# Variants of a minibinder against a Puccinia HPt domain-containing protein

The target is the HPt domain-containing protein from Puccinia graminis f. sp. tritici.

Target sequence: MGDIIDLHLFAELVRLDEKDEQPFLDDRISNYFYPSVKCIYAMMDDLRSGDYHKLEQEAFELRSLASSLAVVRVAQLCSFIENKCRSGINERDHIEIDSTLRVMELANQFAQDWLDVSHSILKDYDASEWLLMKSDPATFTASWQTAESREQPTW

Starting binder sequence: PPVDENGFTRAEDEAQVAEALRRAAAALAAIFKRRLLFFASFGERRGLKVDPPLVQEKLAQTEPYL

A model of the two together, with the target as the first chain:
């Protein structure tokens, strides 16, 4: 199992937000919550109705949205669905996509919980404190990306 | 009982999907819990204000999957 949030990419977003006269990150996080959930349910409905063109379009839209906030697991699952829609959908693919959407819904719930915690912290301190966490990269990276990644399920 | 083209009954296919989903949910919850616990601990060591009630709320949400 890969990560839910790419913490290196997210830390970079925090750094860029620090330098901006009109900070963007708070709005981007706030604008993720409702649309991401709506998009996942729309994909579930389109799978049920067999509208694979809409399904692919919705997967692309959510992948773009998730990627913009380093929500990499949701983005990866969206990419999987896009590839299936492009290559043609058989009965087995229908089962696989349905299972993928259930995993995506849960991955997105945890992503939203993490964004919720990080959003509350961003309100309480200077983004430069995120840079201090990045300035000790061996401790930060090793702790977030320890040996667990070698043994995690691919799904 | 009738079987599908792969030799599995409907009940066997449903059980395989359910087990795969349970494993994925546990893995996601474990990853999330480790990330959140580390973030809170790292923040405390660096003097950052971490919202303990919010962190505890989110940790509690992992328990059903673990």
């Amino acid at each position: 199992m890969g990560d839910i949030i790419d913490l290196h990419l997210f830390a970079e977003l925090v750094r860029l937000d620090e330098k901006d006269e009109q900070p963007f990150l708070d709005d981007r996080i706030s604008n993720y919550f409702y649309p991401s959930v709506k998009c996942i349910y729309a994909m579930m409905d389109d799978l049920r109705s067999g509208d694979y063109h809409k399904l692919e379009q919705e997967a692309f839209e959510l992948r773009s949205l998730a990627s913009s906030l380093a929500v990499v697991r949701v983005a990866q699952l969206c990419s999987f669905i896009e590839n299936k829609c492009r290559s043609g959908i058989n009965e087995r693919d229908h089962i696989e996509i349905d299972s993928t959407l259930r995993v995506m819904e849960l991955a997105n719930q945890f992503a939203q919980d993490w964004l919720d915690v990080s959003h509350s912290i961003l309100k309480d301190y200077d983004a430069s404190e995120w840079l201090l966490m990045k300035s000790d990269p061996a401790t930060f990276t090793a702790s977030w990306q320890t040996a667990e990644s070698r043994e995690q399920p691919t799904w | 009982p009738p079987v599908d083209e792969n030799g599995f009954t409907r009940a066997e296919d449903e059980a395989q999907v359910a087990e795969a989903l349970r494993r994925a949910a546990a893995a996601l919850a474990a990853i999330f819990k480790r990330r959140l616990l580390f973030f809170a601990s790292f923040g405390e060591r660096r003097g950052l204000k971490v919202d303990p009630p919010l962190v505890q709320e989110k940790l509690a949400q992992t328990e059903p999957y673990l």

All structures and effects on binding described here are computed, and none has been measured.

## 1. A29T/F39N

A29T/F39N is predicted to bind far worse than the starting design, which remains the parent. In the parent, binder A29 lies against target F110, and binder F39 sits among target V117, I121, W130 and M133. The variant cannot be placed reliably. A polar asparagine probably suits that hydrophobic patch poorly, though the branched threonine may also contribute.

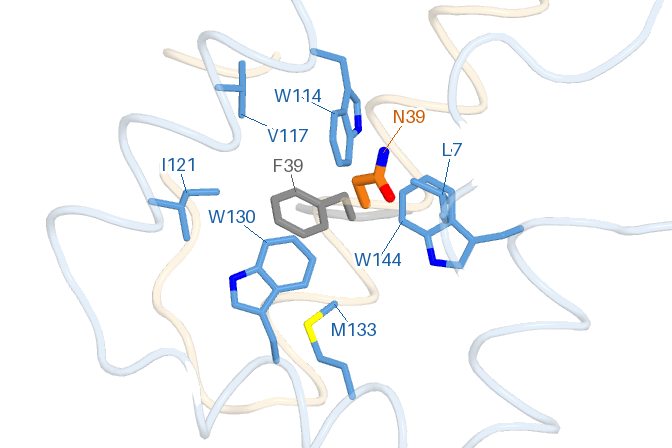
F39N laid onto the parent's pose, with the old side chain gray, the new one orange, and target residues including V117, I121, W130 and M133 blue. Each close-up shows one of several predicted models, with close polar atoms joined by dashes; the discussion ignores those that don't recur across predictions.

## 2. L36D/L54V

L36D/L54V brings a large predicted loss and is dropped. The two binder leucines, one from each helix, converge on target V117 in the parent, whereas the variant has no dependable binding mode. Aspartate would put a charge beside a nonpolar side chain and valine would shorten the second helix's reach, so either could be responsible.

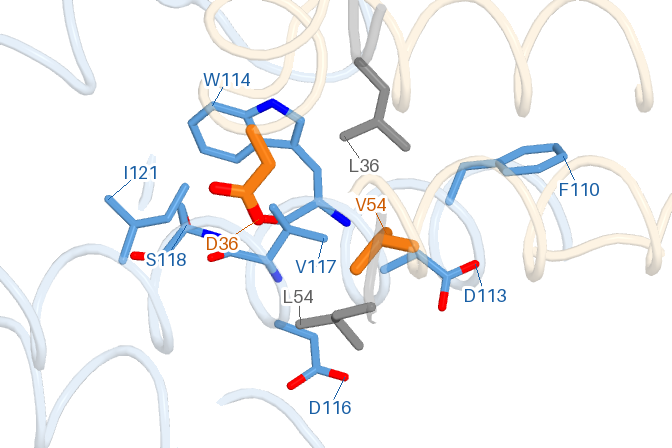
L36D and L54V laid onto the parent's pose, near target W114, V117 and I121.

## 3. F32A/R46K

F32A/R46K is predicted to destabilize the complex severely, and the parent stands. Binder F32 normally rests against target F110, D113 and W114, while binder R46 only grazes target L132. The variant's position is uncertain. Removing a ring from an aromatic cluster seems a likelier cause than the conservative lysine substitution, but the two are not tested separately.

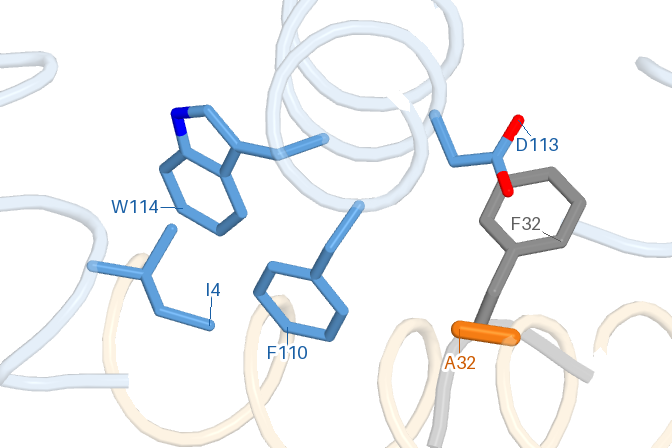
F32A with target I4, F110, D113 and W114.

## 4. A29G/F32L

With A29G/F32L, predicted binding is greatly reduced, and neither mutation is kept. Both binder positions touch target F110 in the parent, and no trustworthy arrangement emerges once they change. Leucine is hydrophobic but lacks the flat face of phenylalanine, while glycine removes a methyl group and tends to loosen a helix. Both effects may matter.

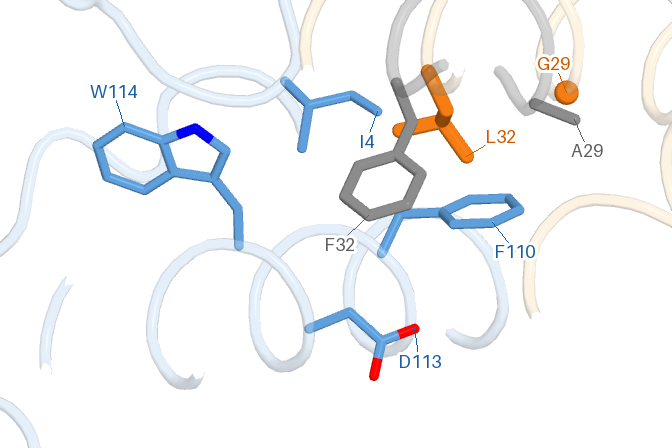
A29G and F32L laid onto the parent's pose, beside target F110, D113 and W114.

## 5. L36E

L36E alone is predicted to bind far worse and is discarded. Binder L36 covers target V117 in the parent, and the glutamate variant finds no well-defined place on the target. As with the earlier aspartate, the likely problem is the cost of stripping water from a carboxylate against a hydrophobic surface.

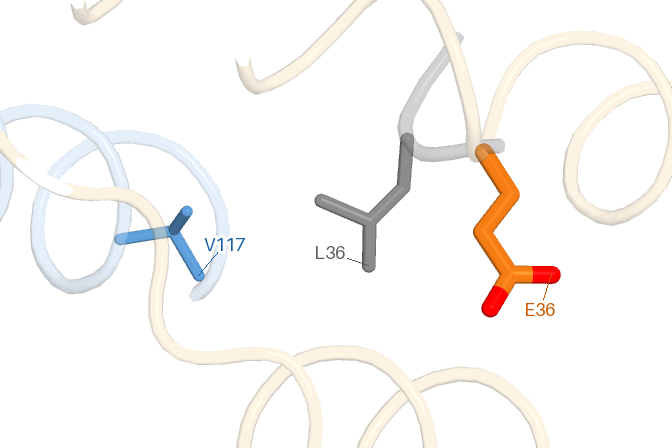
L36E laid onto the parent's pose, next to target V117.

## 6. A25M/P52V

A25M/P52V is predicted to stabilize the complex and becomes the parent. Binder A25 hardly reaches target L106, but the longer M25 lies against both L106 and R102 of the target. Binder position 52 has no consistent target contact as either proline or valine.

The binder also shifts. Its D13 gains a salt bridge and its Q16 a hydrogen bond, both to target R92, while binder L21, L28 and K58 lose contact with target S99, M1 and D116, respectively. Methionine filling a gap is a plausible explanation, although an indirect effect of replacing the proline cannot be excluded.

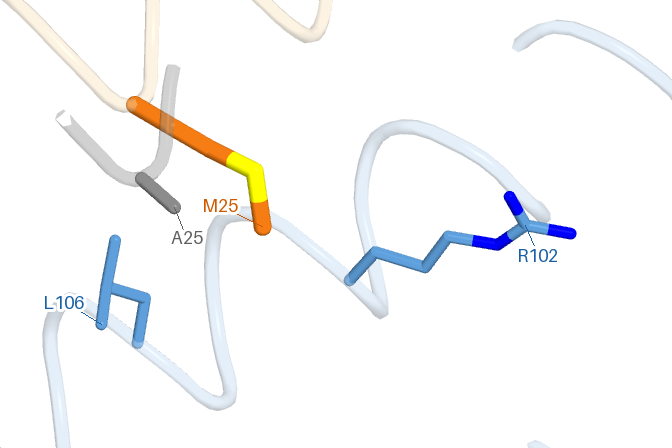
A25M with target R102 and L106.

## 7. S41A

S41A leaves predicted binding essentially unchanged and is not carried forward. Binder S41 has no persistent partner, whereas A41 touches target F140 and W144. Binder R45 also reaches target F140, and binder R46 pairs with target E129, but binder M25 and F39 lose target R102 and W114, respectively. These gains and losses may simply offset each other.

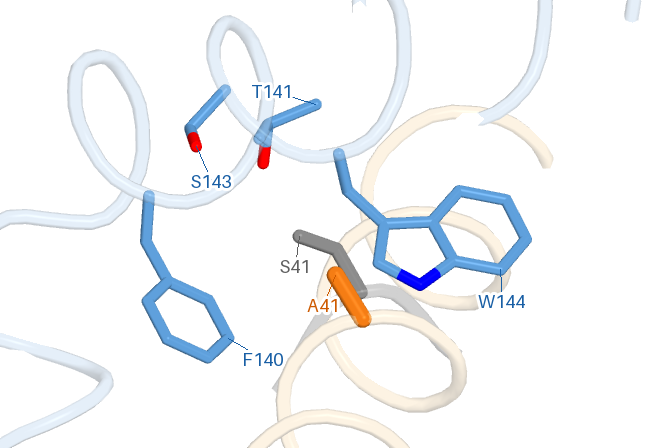
S41A with target F140, T141, S143 and W144.

## 8. K33M/E63D

K33M/E63D gives a large predicted loss, so the parent is retained. Binder K33 only brushes target Q152, and binder E63 has no lasting contact, yet the variant cannot be positioned with any certainty. The contacts do not explain this result.

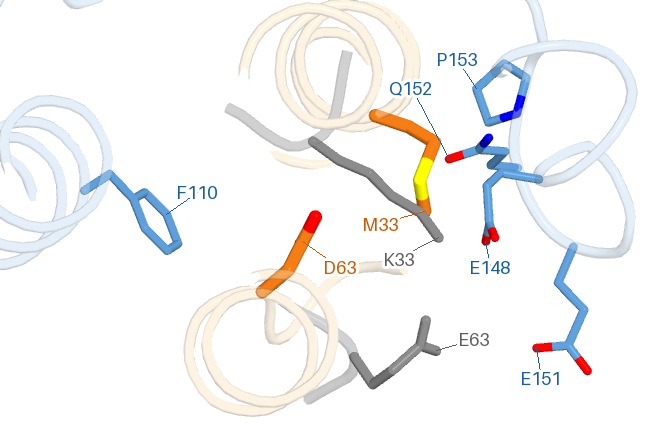
K33M and E63D laid onto the parent's pose, with target F110, E148, E151 and Q152.

## 9. F39S/L54V

Predicted binding falls steeply with F39S/L54V, which is set aside. In the parent, binder F39 is surrounded by target L7, W114, W130 and M133, and binder L54 meets target V117. No reliable complex is modelled for the variant. A small, polar serine would probably leave the hydrophobic pocket unfilled, though L54V again comes paired with another mutation and its share is unknown.

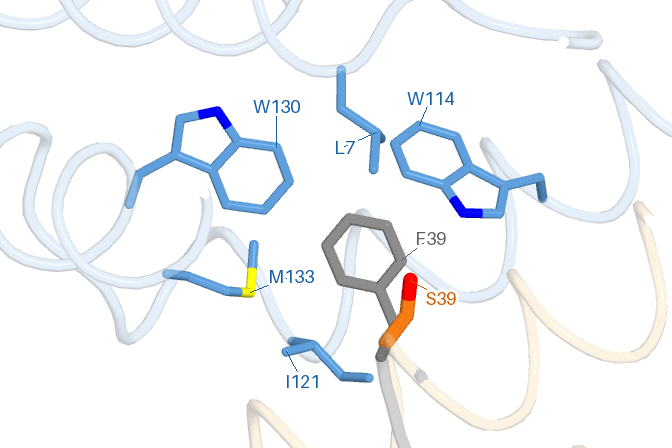
F39S laid onto the parent's pose, among target L7, W114, W130 and M133.

## 10. F39W

F39W is predicted to bind worse, and phenylalanine stays. Binder W39 keeps target W114, W130 and M133, gives up L7, and adds S118, I121 and L122. Elsewhere, binder L28 trades target R73 for M1, and binder R46 gains a salt bridge to target E129. Wider contact need not mean a better fit: the indole may be too bulky to sit comfortably here.

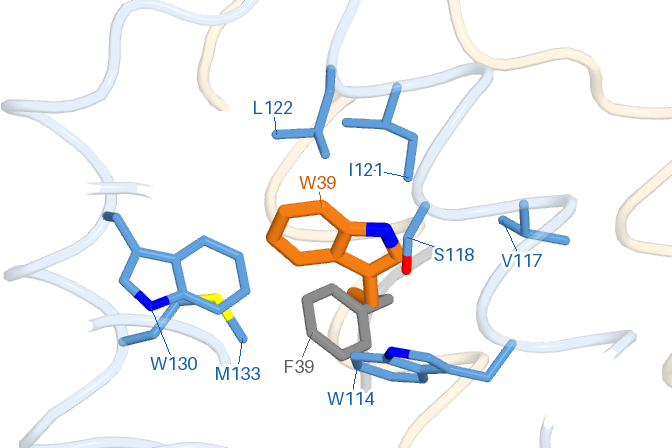
F39W with target W114, S118, I121, L122, W130 and M133.

## 11. L37G/A40I

L37G/A40I is predicted to destabilize the complex strongly and is not kept. Binder L37 leans on target W144 in the parent, and binder A40 makes glancing contact with target I121. The variant's placement is unresolved. Glycine could cost both packing and helix stability, while isoleucine could crowd a space that alanine fits.

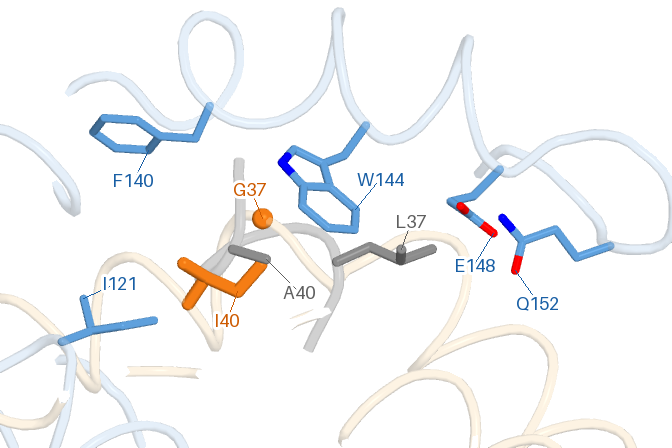
L37G and A40I laid onto the parent's pose, near target I121, F140 and W144.

## 12. A24L/K33Q

For A24L/K33Q the predicted loss is large, and the parent is unchanged. Binder A24 sits against target V103, while binder K33 is only marginally in touch with target Q152. Leucine may be too large for the space beside target V103, but without a credible model of the variant this is tentative, and losing the lysine may also count.

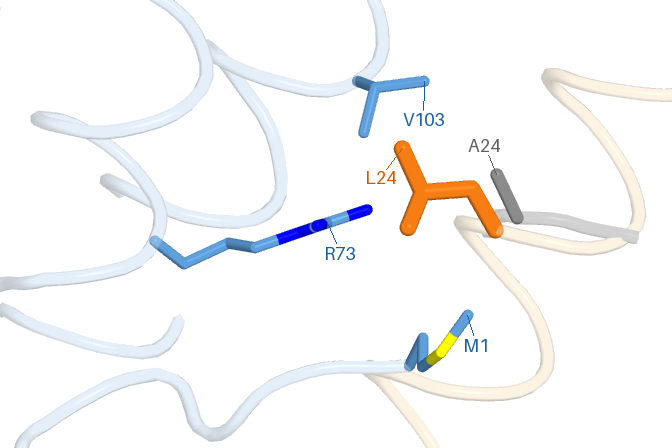
A24L laid onto the parent's pose, with target M1, R73 and V103.

## 13. K33A/L48K

K33A/L48K is predicted to bind much worse and is dropped. Binder L48, in the loop between the helices, contacts target Y125 in the parent, and a charged lysine may serve less well there. The variant's own contacts cannot be assigned. Every variant lacking binder K33 has fared badly, so it may matter more than its faint contact with target Q152 suggests, though it is never mutated alone.

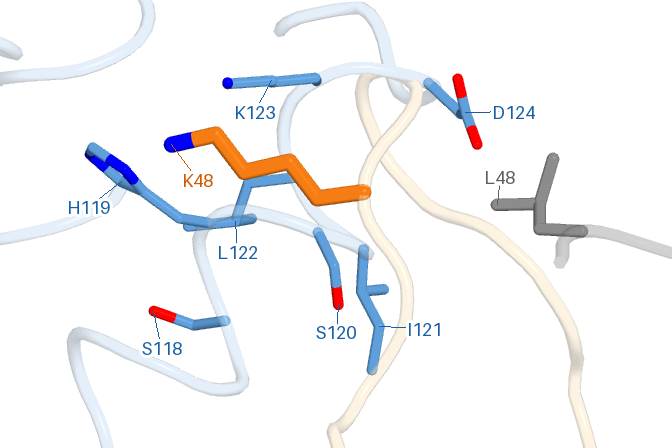
L48K laid onto the parent's pose, near target I121, L122, K123 and D124.

## 14. F38E

F38E improves predicted binding and joins A25M/P52V in the parent. Binder F38 touches target M133 and F140, whereas E38 keeps only F140. Binder R46 gains a salt bridge to target E129 and binder V50 reaches target I121, while binder F39 and T62 lose target W130 and F110, respectively. The glutamate forms no salt bridge itself, so the benefit may be indirect, or the site may be exposed enough to favor a well-solvated side chain.

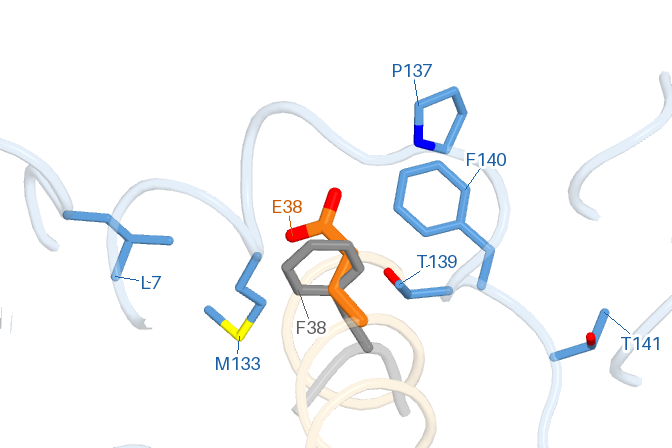
F38E with target M133, P137, T139 and F140.

## 15. L21Q/K58L

L21Q/K58L sharply reduces predicted binding and is rejected. Binder L21 lies against target S99 and R102, but Q21 only skims them and V103. Binder L58 still touches target D113 but cannot form the lysine's salt bridge. The binder moves, separating its I31 from target I4 and its L48 and V50 from target I121. The lost charge pair and the looser contact at position 21 are both plausible causes.

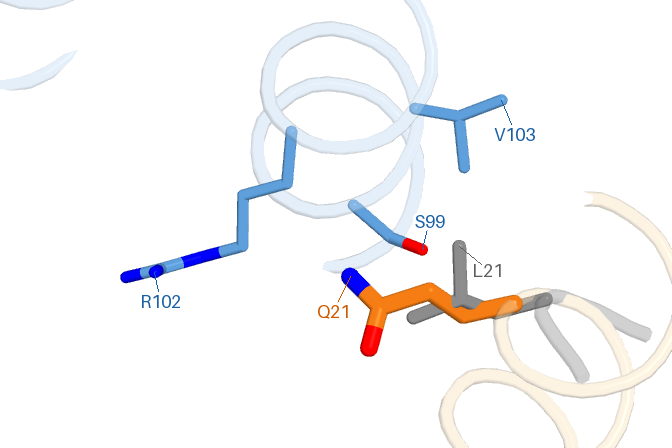
L21Q with target S99, R102 and V103.

## 16. Y65M

Y65M is predicted to destabilize the complex, so tyrosine is retained. Binder Y65 contacts target L106, and M65 contacts both L106 and F110. Binder F39 and T62 regain target W130 and F110, respectively, while binder V50 loses target I121. These contacts do not readily account for the loss; perhaps a rigid ring serves better than a flexible chain.

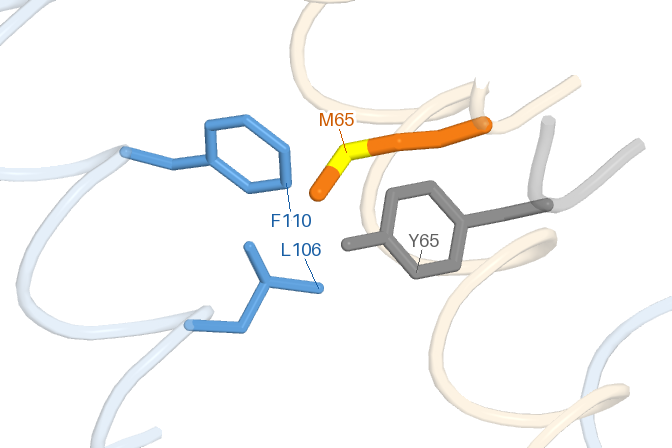
Y65M with target L106 and F110.

## 17. S41A/E44K

S41A/E44K is predicted to bind about as well as the parent, which stays. Binder position 41 loses its contact with target F140. Binder E44 touches target A142 and hydrogen-bonds to target S143, whereas K44 merely grazes target T154. Binder T62 regains target F110. The lost hydrogen bonds appear to contribute little, possibly because water can replace them on this target loop.

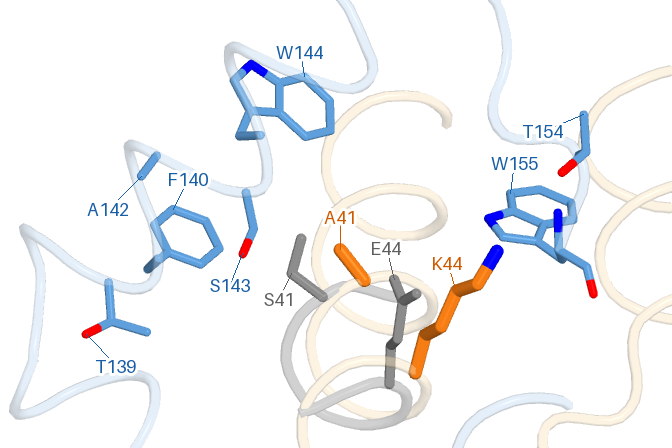
S41A and E44K with target F140, A142, S143 and T154.

## 18. E38Y

E38Y produces a large predicted loss, and glutamate is kept. Binder Y38 contacts target M133 in place of F140, and the binder shifts, pulling its A27 off target M1 and its I31 off target M1 and I4. Since phenylalanine also ranks below glutamate, an aromatic ring here may favor a less suitable seating of the first helix.

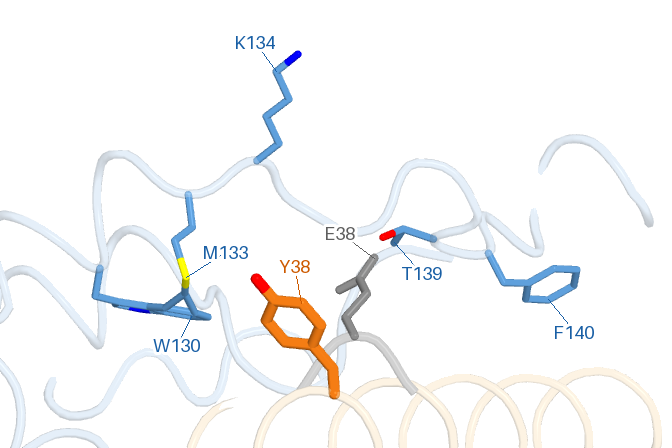
E38Y with target W130, M133, K134 and F140.

## 19. L21E

L21E yields a predicted gain and is carried forward. Binder E21 preserves the leucine's contacts with target S99 and R102, adding a hydrogen bond to the serine and a salt bridge to the arginine. Binder M25 also reaches target V103, and binder L37 meets target W144. Charge pairing probably explains the gain. The neutral glutamine tried earlier could not supply it, although that variant also carried K58L.

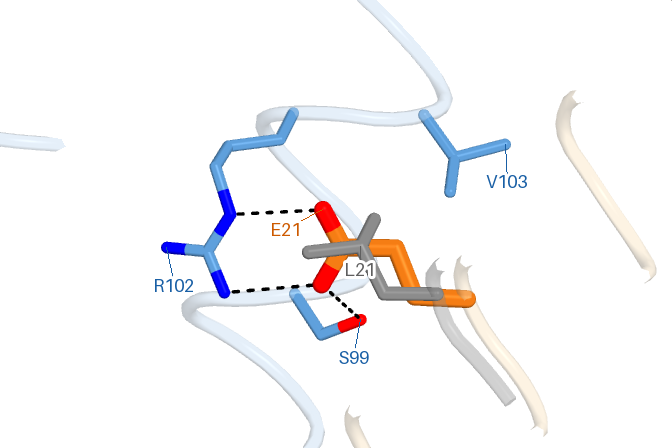
L21E with target S99, R102 and V103.

## Final design and target preferences

The best design overall is L21E/A25M/F38E/P52V, which is predicted to bind far better than the starting design, with a confidently modelled interface.

Final binder sequence: PPVDENGFTRAEDEAQVAEAERRAMAALAAIFKRRLLEFASFGERRGLKVDVPLVQEKLAQTEPYL

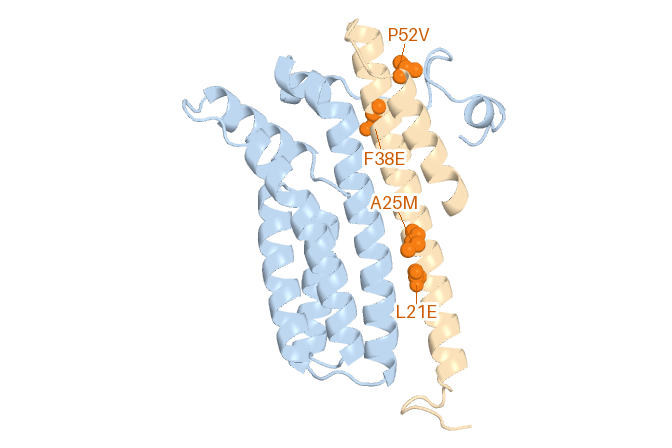
The whole final complex, with the target pale blue, the binder pale orange, and side chains that differ from the start as orange spheres.

The predictions favor a hydrophobic face along the binder's first helix. Binder L28, A29 and F32 gather around target F110, binder L36 covers target V117, and binder F39 sits among target W114, I121 and W130. Single mutations support leucine over glutamate at 36 and phenylalanine over tryptophan at 39. Evidence for keeping binder A24, A29, F32, L37, L48 and L54 comes only from paired mutations. Near target L106, the predictions prefer tyrosine at binder position 65 and methionine at 25, the latter tested only alongside P52V.

Around this core, the favored design pairs opposite charges: binder E21 with target R102, which has the most direct support, and binder R10, D13, R35, R46 and K58 with target E91, R92, D3, E129 and D113, respectively. Binder position 38 does better with glutamate than with either aromatic residue tried, while positions 41 and 44 tolerate the substitutions tested.

The predictions argue against charged or small polar side chains in the core, extra bulk at binder position 39 and, less certainly, glycine in the first helix or replacement of binder K33 or K58.